# Editing an antibody Fv against a sigma factor 70 region 4 domain protein

The target was an RNA polymerase sigma factor 70 region 4 type 2 domain-containing protein from Betaproteobacteria.

Target sequence: MHQKQFLAALEACLAALPANTARAFLLREHLGMETGEICKDLGITPTHCWVLLYRARMALRLCLETNWFRK

Starting Fv, with the heavy and light chains each numbered sequentially: VH: QVQLVQSGAEVKKPGASVKVSCKASGYTFTDSFIHWVRQAPGQGLEWMGNILPDDGETNYAEKFKNRVTMTRDTSISTAYMELSRLRSDDTAVYYCARGDEYILFLYWGQGTLVTVSS VL: DIVMTQSPLSLPVTPGEPASISCRSSQNLRLLSFLFYFEWYLQKPGQSPQLLIYKVSNRASGVPDRFSGSGSGTDFTLKISRVEAEDVGVYYCFQIGPRSHTFGQGTKVEIK

Predicted structure:
């Protein structure tokens, strides 16, 4: 129950991200891909991959604070 | 070799502004966030915000967002932090830092002492 | 914002002995450990801070294996198995937060 509600909030927050930002996050956290593999999939540099992952995590932290922890 | 070199020490009066520079070398300047962290004399570290030089995206700590402006000049690989309406408790060493995916402050500048006194 | 509380704030040590520094987060982050990263930094006298530990327990490049980090939820610990003279300085814990990022107050380690 608690986990289902959390996953629903996370999915909603992910849907609000730019496509490449959400994709980089999911490839890293869901599929466990290393930076080099993500770079090949997205056609980006390693440092840009780090930027996308930072953006994703910051946006998700804020979104979950608003939509999960504030409840 | 990643290197962040900051501008020299400054002395300012209350109410003035200060602009500290951070010149980067040894990596692709546009593709990495530059963070700013300050340390008052004898005190701890305090994160102020960051900038991504590529598009100029900034994220400011709430405490500073109404007084800080972070900018960059990509042609000279330099980031800037400007703090306005200075008060005596803004006296601190100001650091720039660059990170990676997990580490915000992997490489640090040498620090810039800003003294605010009448 | 997340508040990070370190203990002790001052830690006099004898070279060769173990040392331990605690850091407590104002928020329990167990469910969100994949988003909220925890780090330890050392600032040696007269120097800029340097990274010791990232993601709770990973040593940064060049950091000796006498340093170890552990913890989860609200409670995090840095241990030094055998303190050396070069380990003096101020140790800071650091937590990535949703709106900003916060350091602990610092723990000053010095030779007694």
């Amino acid at each position: 129950m608690h986990q289902k509600q959390f996953l629903a909030a996370l999915e909603a927050c992910l849907a609000a991200l730019p496509a490449n930002t959400a994709r980089a996050f999911l490839l890293r956290e869901h599929l466990g891909m290393e930076t080099g593999e993500i770079c090949k999939d997205l056609g980006i540099t390693p440092t840009h991959c780090w930027v996308l992952l930072y953006r994703a995590r910051m946006a998700l932290r804020l979104c979950l604070e608003t939509n999960w922890f504030r409840k | 070799q990643v290197q962040l070199v900051q501008s020299g020490a400054e002395v300012k009066k209350p109410g003035a502004s200060v602009k500290v520079s951070c010149k980067a070398s040894g990596y692709t300047f546009t593709d990495s966030f530059i963070h700013w962290v300050r340390q008052a004399p004898g005190q701890g570290l305090e994160w102020m915000g960051n900038i991504l030089p590529d598009d100029g995206e900034t994220n400011y700590a709430e405490k500073f967002k109404n007084r800080v402006t972070m900018t960059r000049d990509t042609s000279i690989s330099t980031a800037y932090m400007e703090l306005s309406r200075l008060r005596s408790d803004d006296t601190a060493v100001y650091y720039c830092a660059r990170g990676d995916e997990y580490i915000l402050f992997l490489y640090w500048g040498q620090g810039t002492l800003v003294t605010v006194s009448s | 914002d997340i508040v990070m509380t370190q203990s002790p704030l001052s830690l006099p040590v004898t070279p060769g002995e173990p040392a331990s520094i605690s850091c407590r987060s104002s928020q329990n982050l167990r469910l969100l450990s994949f988003l909220f990263y925890f780090e330890w930094y050392l600032q040696k006298p007269g120097q800029s801070p340097q990274l010791l530990i990232y993601k709770v327990s990973n040593r940064a490049s060049g950091v000796p294996d006498r340093f170890s980090g552990s913890g989860s939820g609200t409670d995090f610990t840095l241990k030094i198995s055998r303190v050396e003279a070069e380990d003096v300085g101020v140790y800071y814990c650091f937590q990535i937060g949703p709106r900003s990022h916060t350091f602990g107050q610092g723990t000053k380690v010095e030779i007694k």

Every structure and binding outcome described here was predicted by computation, not measured.

## The heavy loops at target Arg28, Val51 and Tyr54

Round 1 combined heavy E101F with light L31T and R99N, and the model judged the result far less likely to bind than the start. Heavy Glu101 had formed salt bridges with target Arg28 and Arg57, light Arg99 had paired with target Glu65, and light Leu31 had only grazed target Phe6. The variant had no reliable placement on the target. Removing charge pairs from both chains was a plausible cause, and the edits were discarded.

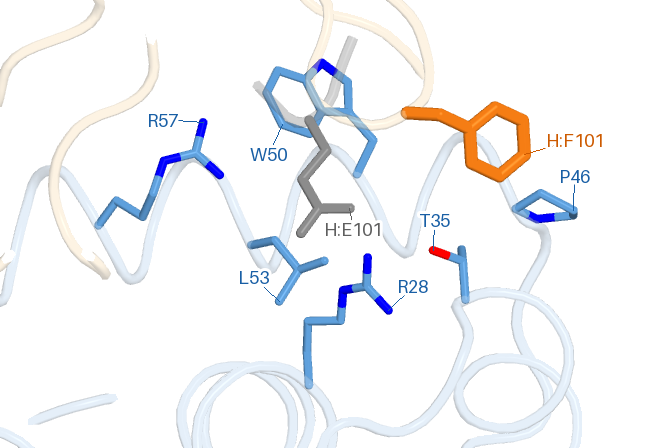
Heavy E101F near target Arg28, Trp50 and Arg57, with the old side chain gray, the new one orange and target residues blue. These views use one predicted model apiece and draw its polar contacts as dashes; some don't hold up in repeat predictions, and the text doesn't count them.

Round 2 tried heavy L52Y and L104N, which also left the design far less likely to bind, by the model. Heavy Leu52 had rested against target Val51, and heavy Leu104 against target Tyr54. With a bulkier ring at one site and a polar amide at the other, no dependable complex emerged. Neither edit could be blamed individually, and the start remained the running best.

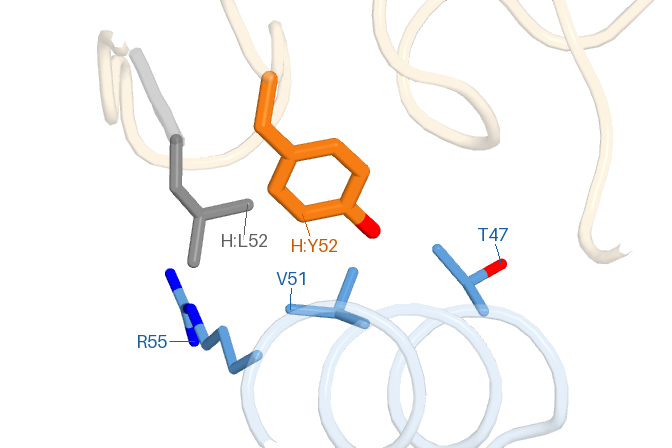
Heavy L52Y with target Thr47, Val51 and Arg55.

In round 3, heavy N50G alone made binding far less likely in the model. Heavy Asn50 had hydrogen bonded to target Tyr54, and with glycine there the binding arrangement became uncertain. Glycine offers no side-chain partner and loosens the backbone, either of which may have mattered. Asn50 stayed.

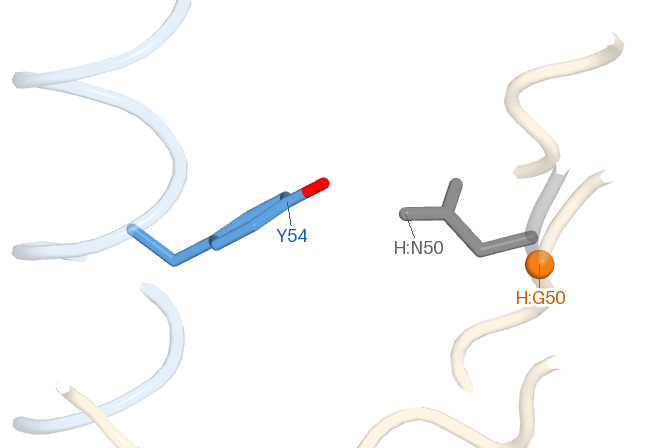
Heavy N50G beside target Tyr54.

## From target Tyr54 to Arg61 and Phe69

Round 4 brought together heavy F33I, light L32I and light I96D, giving a design the model considered more likely to bind. Heavy Ile33 still lay against target Tyr54, and light Ile32 kept the leucine's contacts with target Phe6 and Phe69. Light Asp96 added a salt bridge to target Arg61, where isoleucine had offered only nonpolar contact.

Elsewhere, heavy Pro53 settled against target Thr47 and Val51, while heavy Glu101 lost target Arg57 and heavy Leu104 left target Tyr54. The new charge pair was an appealing explanation, but was not isolated. All three edits entered the running best.

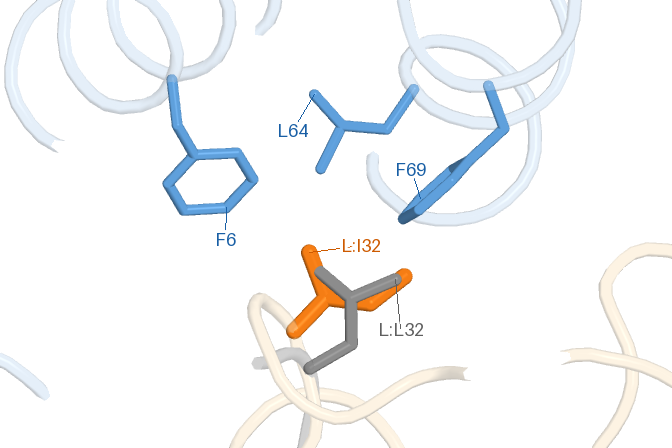
Light L32I among target Phe6, Leu64 and Phe69.

Round 5 tested light H101Y, and the design became less likely to bind, by the model. Light His101 had hydrogen bonded to target Tyr54 while fitting against both that ring and target Met58. Tyrosine preserved the hydrogen bond but lost the close fit, suggesting that the smaller ring suited this space better. Histidine was retained.

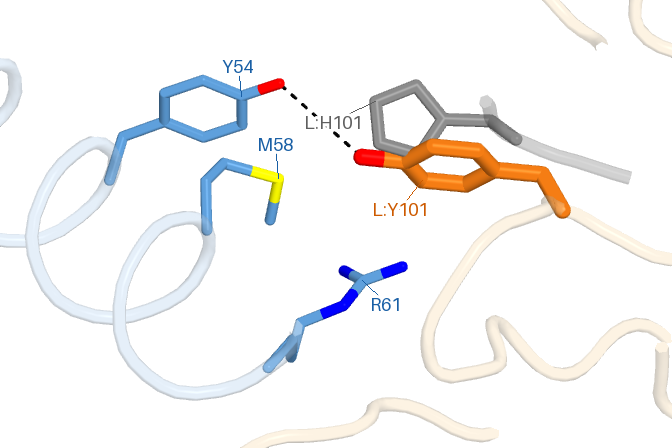
Light H101Y with target Tyr54, Met58 and Arg61.

Round 6 returned to heavy L104N, this time alone, and the model rated it more likely to bind. Neither residue held a steady target contact in this background, so the contacts offered no direct explanation. The shifts were in the light chain: Ile32 reached target Arg61, Leu35 moved its backbone hydrogen bond from target Arg61 to Arg57, and Asp96 traded its Arg61 salt bridge for a backbone hydrogen bond.

Asn104 was carried forward. In hindsight, heavy L52Y became the stronger suspect in round 2, although the backgrounds differed.

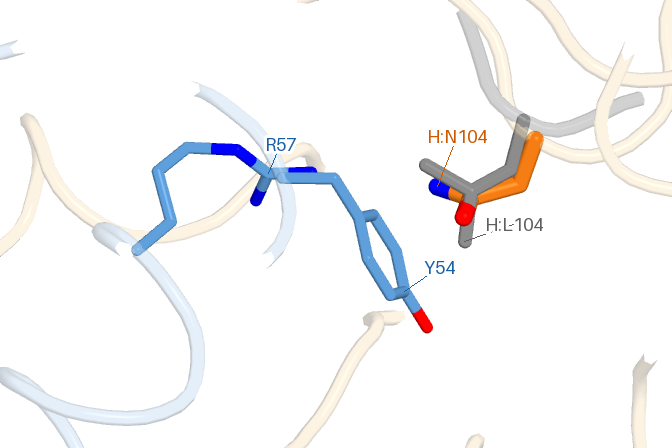
Heavy L104N near target Tyr54 and Arg57.

Round 7 paired heavy L52A with light D96N and came out far less likely to bind in the model. Heavy Leu52 had been lying against target Tyr54 and Arg55, whereas alanine scarcely reached Arg55. Light Asp96 by now formed a salt bridge with target Arg57. Asparagine, similar in shape but neutral, lost that bridge while keeping its contacts with target Met58 and Arg61. Either lost bulk or lost charge could have been responsible, and both edits were dropped.

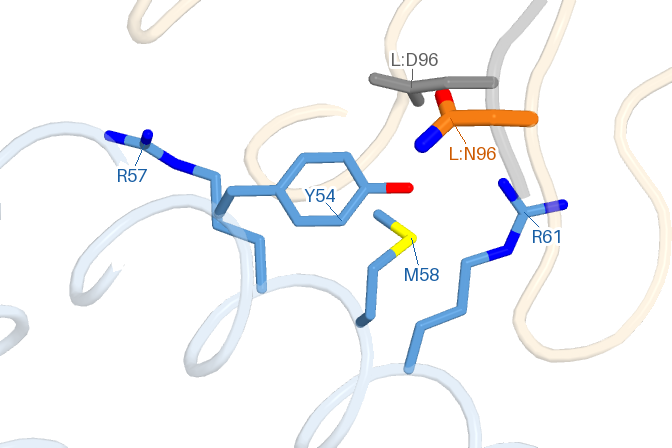
Light D96N among target Tyr54, Arg57, Met58 and Arg61.

With heavy D54N and light L31I in round 8, the model found binding less likely. Heavy Asp54 had a salt bridge to target Arg55, a hydrogen bond to target His48 and contact with target Val51. Asparagine merely brushed Arg55. Light Ile31 touched target Phe6 and Phe69 just as leucine had, so suspicion fell mainly on the missing acid. The running best was unchanged.

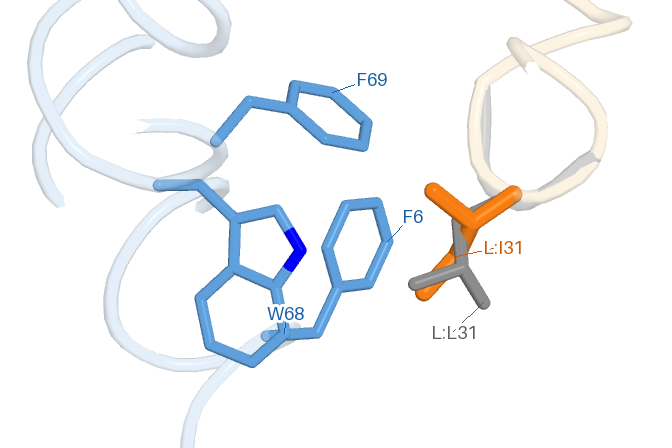
Light L31I with target Phe6, Trp68 and Phe69.

Round 9 introduced light L29Q and F36D, making the design more likely to bind, by the model. Both original residues had leaned on target Arg61. Light Gln29 made no lasting contact, but light Asp36 stayed against the arginine and added a salt bridge. The backbone of light Arg30 also gained a hydrogen bond to target Arg61, and heavy Tyr102 gained one to target Arg28. Charge complementarity may again have helped, though the edits were not separated. Both joined the running best.

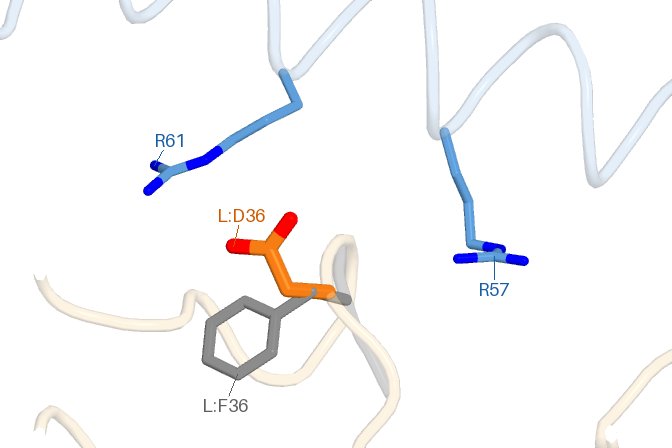
Light F36D beside target Arg57 and Arg61.

## The target's Phe6, Leu10 and Phe25 patch

Round 10 made heavy D31T, light F34H and light D96T, a set the model found far less likely to bind. Light Phe34 had nestled against target Phe6, Leu10 and Phe25, while the more polar histidine made only glancing contacts. Light Thr96 lost the salt bridge to target Arg57, and heavy Thr31 lost the backbone hydrogen bond to target Thr47. With every edited site weakened, the cost could not be apportioned. None was kept.

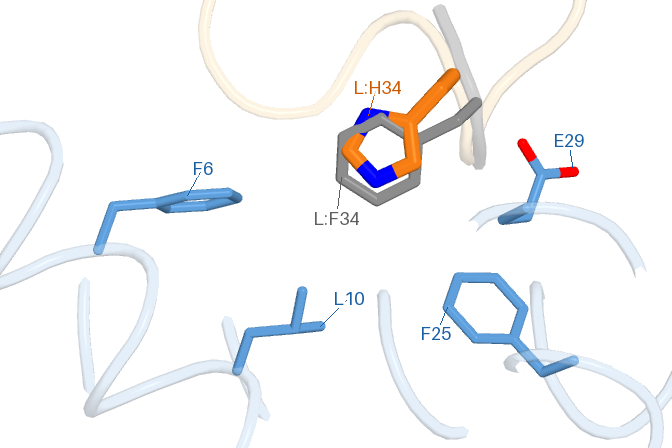
Light F34H with target Phe6, Leu10, Phe25 and Glu29.

In round 11, heavy R98M and light F34Y left the Fv less likely to bind, by the model. Heavy Arg98 had only skimmed target Trp50, and methionine made no steady contact. Light Tyr34 kept target Phe25 but exchanged Phe6 and Leu10 for Glu29. Its hydroxyl may have been unwelcome in the oily patch, though the heavy edit could also have altered loop support. Both were set aside.

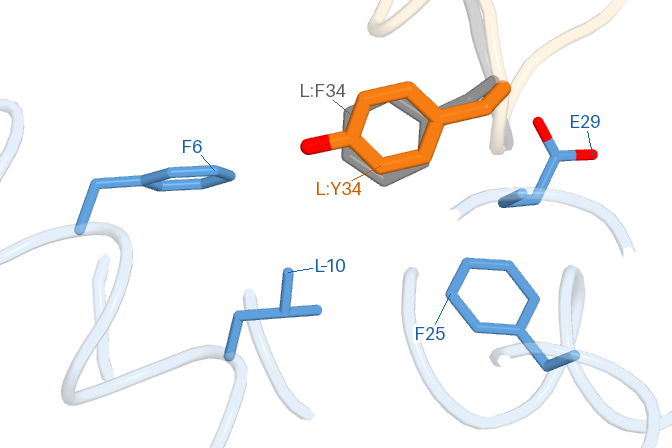
Light F34Y against target Phe6, Leu10, Phe25 and Glu29.

Round 12 combined heavy Y102W with light R30Q and F34R, and modelled binding was again less likely. Heavy Trp102 lay against target Arg28 without tyrosine's hydrogen bond, and light Gln30 lost the backbone bond to target Arg61. Light Arg34 left the hydrophobic patch, making only faint contact with target Glu29 and Arg57. The running best stood. Each replacement of light Phe34 had lost nonpolar contacts, suggesting a preference for the plain ring, although each came with other edits.

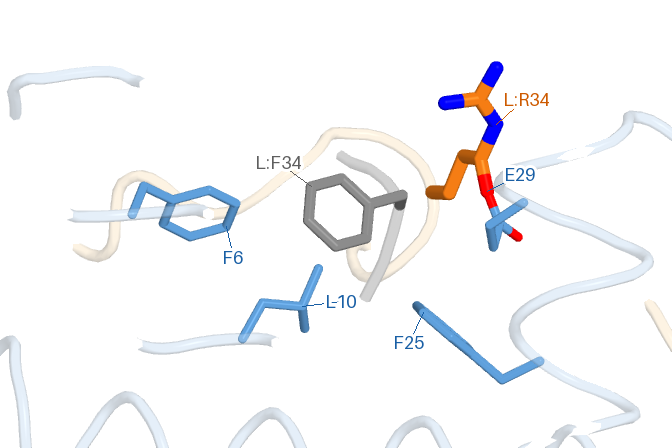
Light F34R near target Phe6, Leu10, Phe25 and Glu29.

## Along the target helix from Tyr54 to Leu62

Round 13 tried heavy I33R and D55T, which the model judged far less likely to bind. Heavy Ile33 had sat against target Tyr54, and heavy Asp55 had paired with target Arg55. The variant could not be placed with confidence. Adding a positive charge and removing a negative one probably suited this arginine-rich surface poorly, and neither edit was adopted.

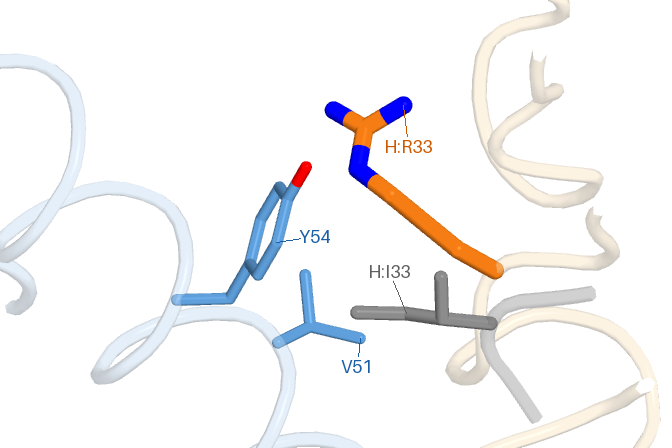
Heavy I33R beside target Val51 and Tyr54.

Round 14 consisted of heavy Y102F, heavy N104S and light D96G, and by the model it too was far less likely to bind. Heavy Phe102 still touched target Arg28 but lacked the hydroxyl for a hydrogen bond. Heavy Ser104, like asparagine, had no consistent target contact. Light Gly96 gave up the salt bridge to target Arg57. The edits were rejected. Every variant that removed light Asp96 had fared far worse, pointing to its charge without isolating it.

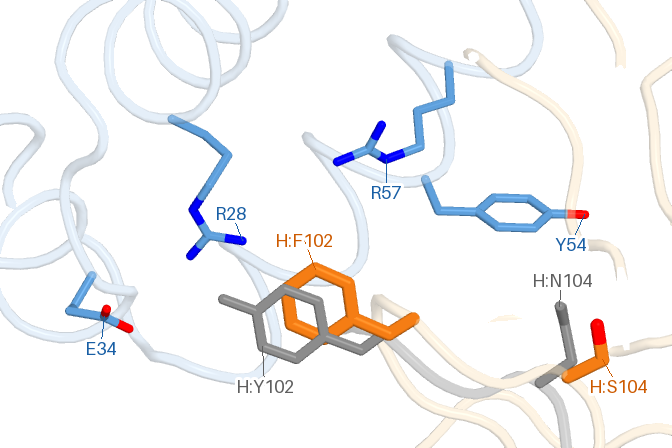
Heavy Y102F and N104S with target Arg28, Glu34, Tyr54 and Arg57.

For round 15, heavy I33L and light P98V made predicted binding far less likely. Heavy Leu33 still met target Tyr54, while light Val98 kept target Arg61 but swapped Leu62 for Glu65. Contacts around Arg61 rearranged, and heavy Glu101 lost a hydrogen bond to target Trp50. These shifts did not clearly explain so large a drop, although losing proline's rigidity may have altered the loop. The running best held.

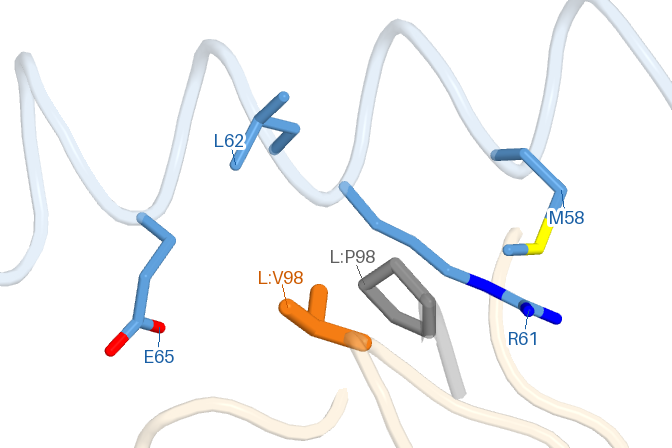
Light P98V among target Met58, Arg61, Leu62 and Glu65.

Round 16 tested light Y37Q alone, and the model rated it less likely to bind. Both side chains touched target Arg57, but with glutamine the nearby light Leu35 no longer lay against that arginine. An aromatic ring may have offered Arg57 a broader surface and steadied the loop. Tyr37 stayed.

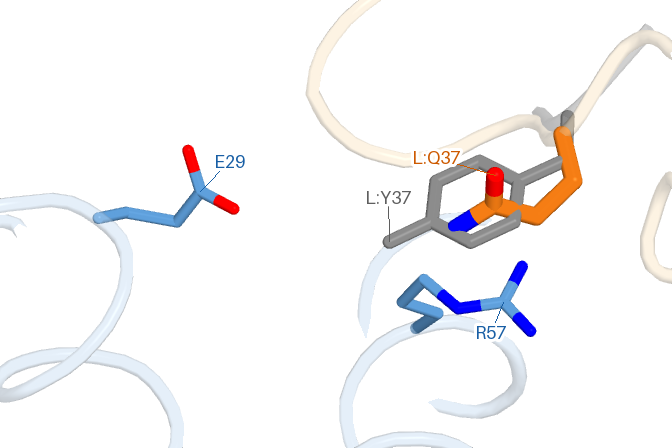
Light Y37Q beside target Glu29 and Arg57.

In round 17, light I32S and G97S gave a design less likely to bind, by the model. Light Ile32 had spanned target Arg61 and Phe69, whereas the small, polar serine touched target Phe6 instead. Light Ser97, like glycine, made only marginal contact. Light Phe34 lost target Phe6, and light Arg30 and Leu35 lost their backbone hydrogen bonds, suggesting that the loop had shifted. Neither edit was retained.

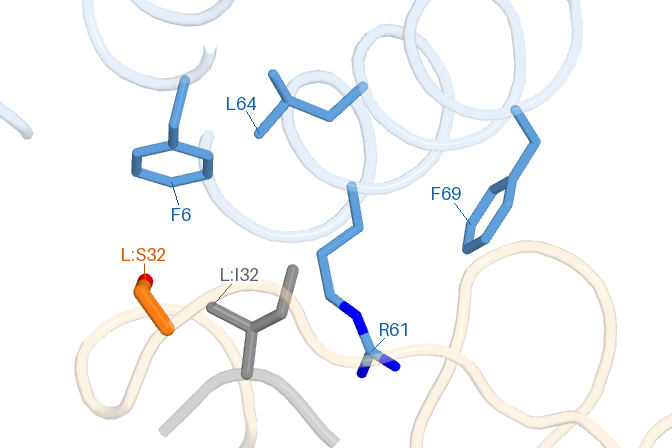
Light I32S with target Phe6, Arg61, Leu64 and Phe69.

## The interface as a whole

The overall best was the round 9 design, carrying heavy F33I and L104N and light L29Q, L32I, F36D and I96D. By the model it was far more likely to bind than the start, though its interface was predicted with only moderate confidence.

Its sequence: VH: QVQLVQSGAEVKKPGASVKVSCKASGYTFTDSIIHWVRQAPGQGLEWMGNILPDDGETNYAEKFKNRVTMTRDTSISTAYMELSRLRSDDTAVYYCARGDEYINFLYWGQGTLVTVSS VL: DIVMTQSPLSLPVTPGEPASISCRSSQNQRLISFLDYFEWYLQKPGQSPQLLIYKVSNRASGVPDRFSGSGSGTDFTLKISRVEAEDVGVYYCFQDGPRSHTFGQGTKVEIK

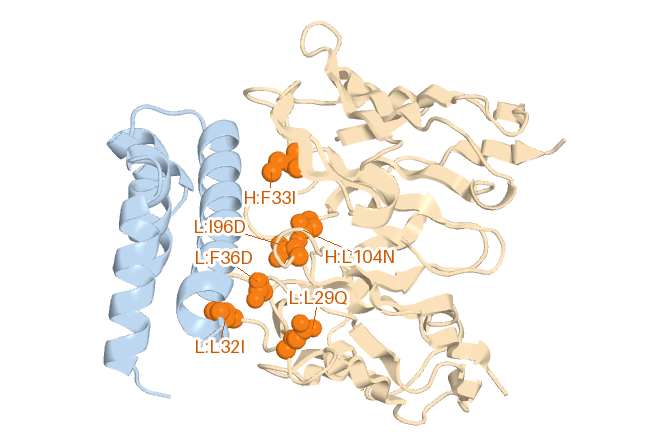
The whole final complex, with the target pale blue, the binder pale orange and side chains that differ from the start as orange spheres.

The predictions favored acids facing the target's arginines: light Asp96 at Arg57, light Asp36 at Arg61, heavy Glu101 at Arg28, and heavy Asp54, Asp55 and Glu57 at Arg55. They also favored light Tyr37 against target Arg57 and a hydrogen bond from heavy Tyr102 to target Arg28.

Target Tyr54 was best served by compact hydrogen-bonding partners, heavy Asn50 and light His101, alongside the nonpolar heavy Ile33 and Leu52. The hydrophobic surface of target Phe6, Leu10, Phe25 and Phe69 suited light Ile32, Phe34 and Leu35, with light Pro98 covering target Leu62.

The predictions argued against neutralizing the acids, putting polar groups into the hydrophobic patch, or resizing the side chains around target Tyr54 in the best design. That advice was firmest for heavy Asn50, light His101 and light Tyr37, whose replacements were tested alone, and more tentative wherever edits came in groups.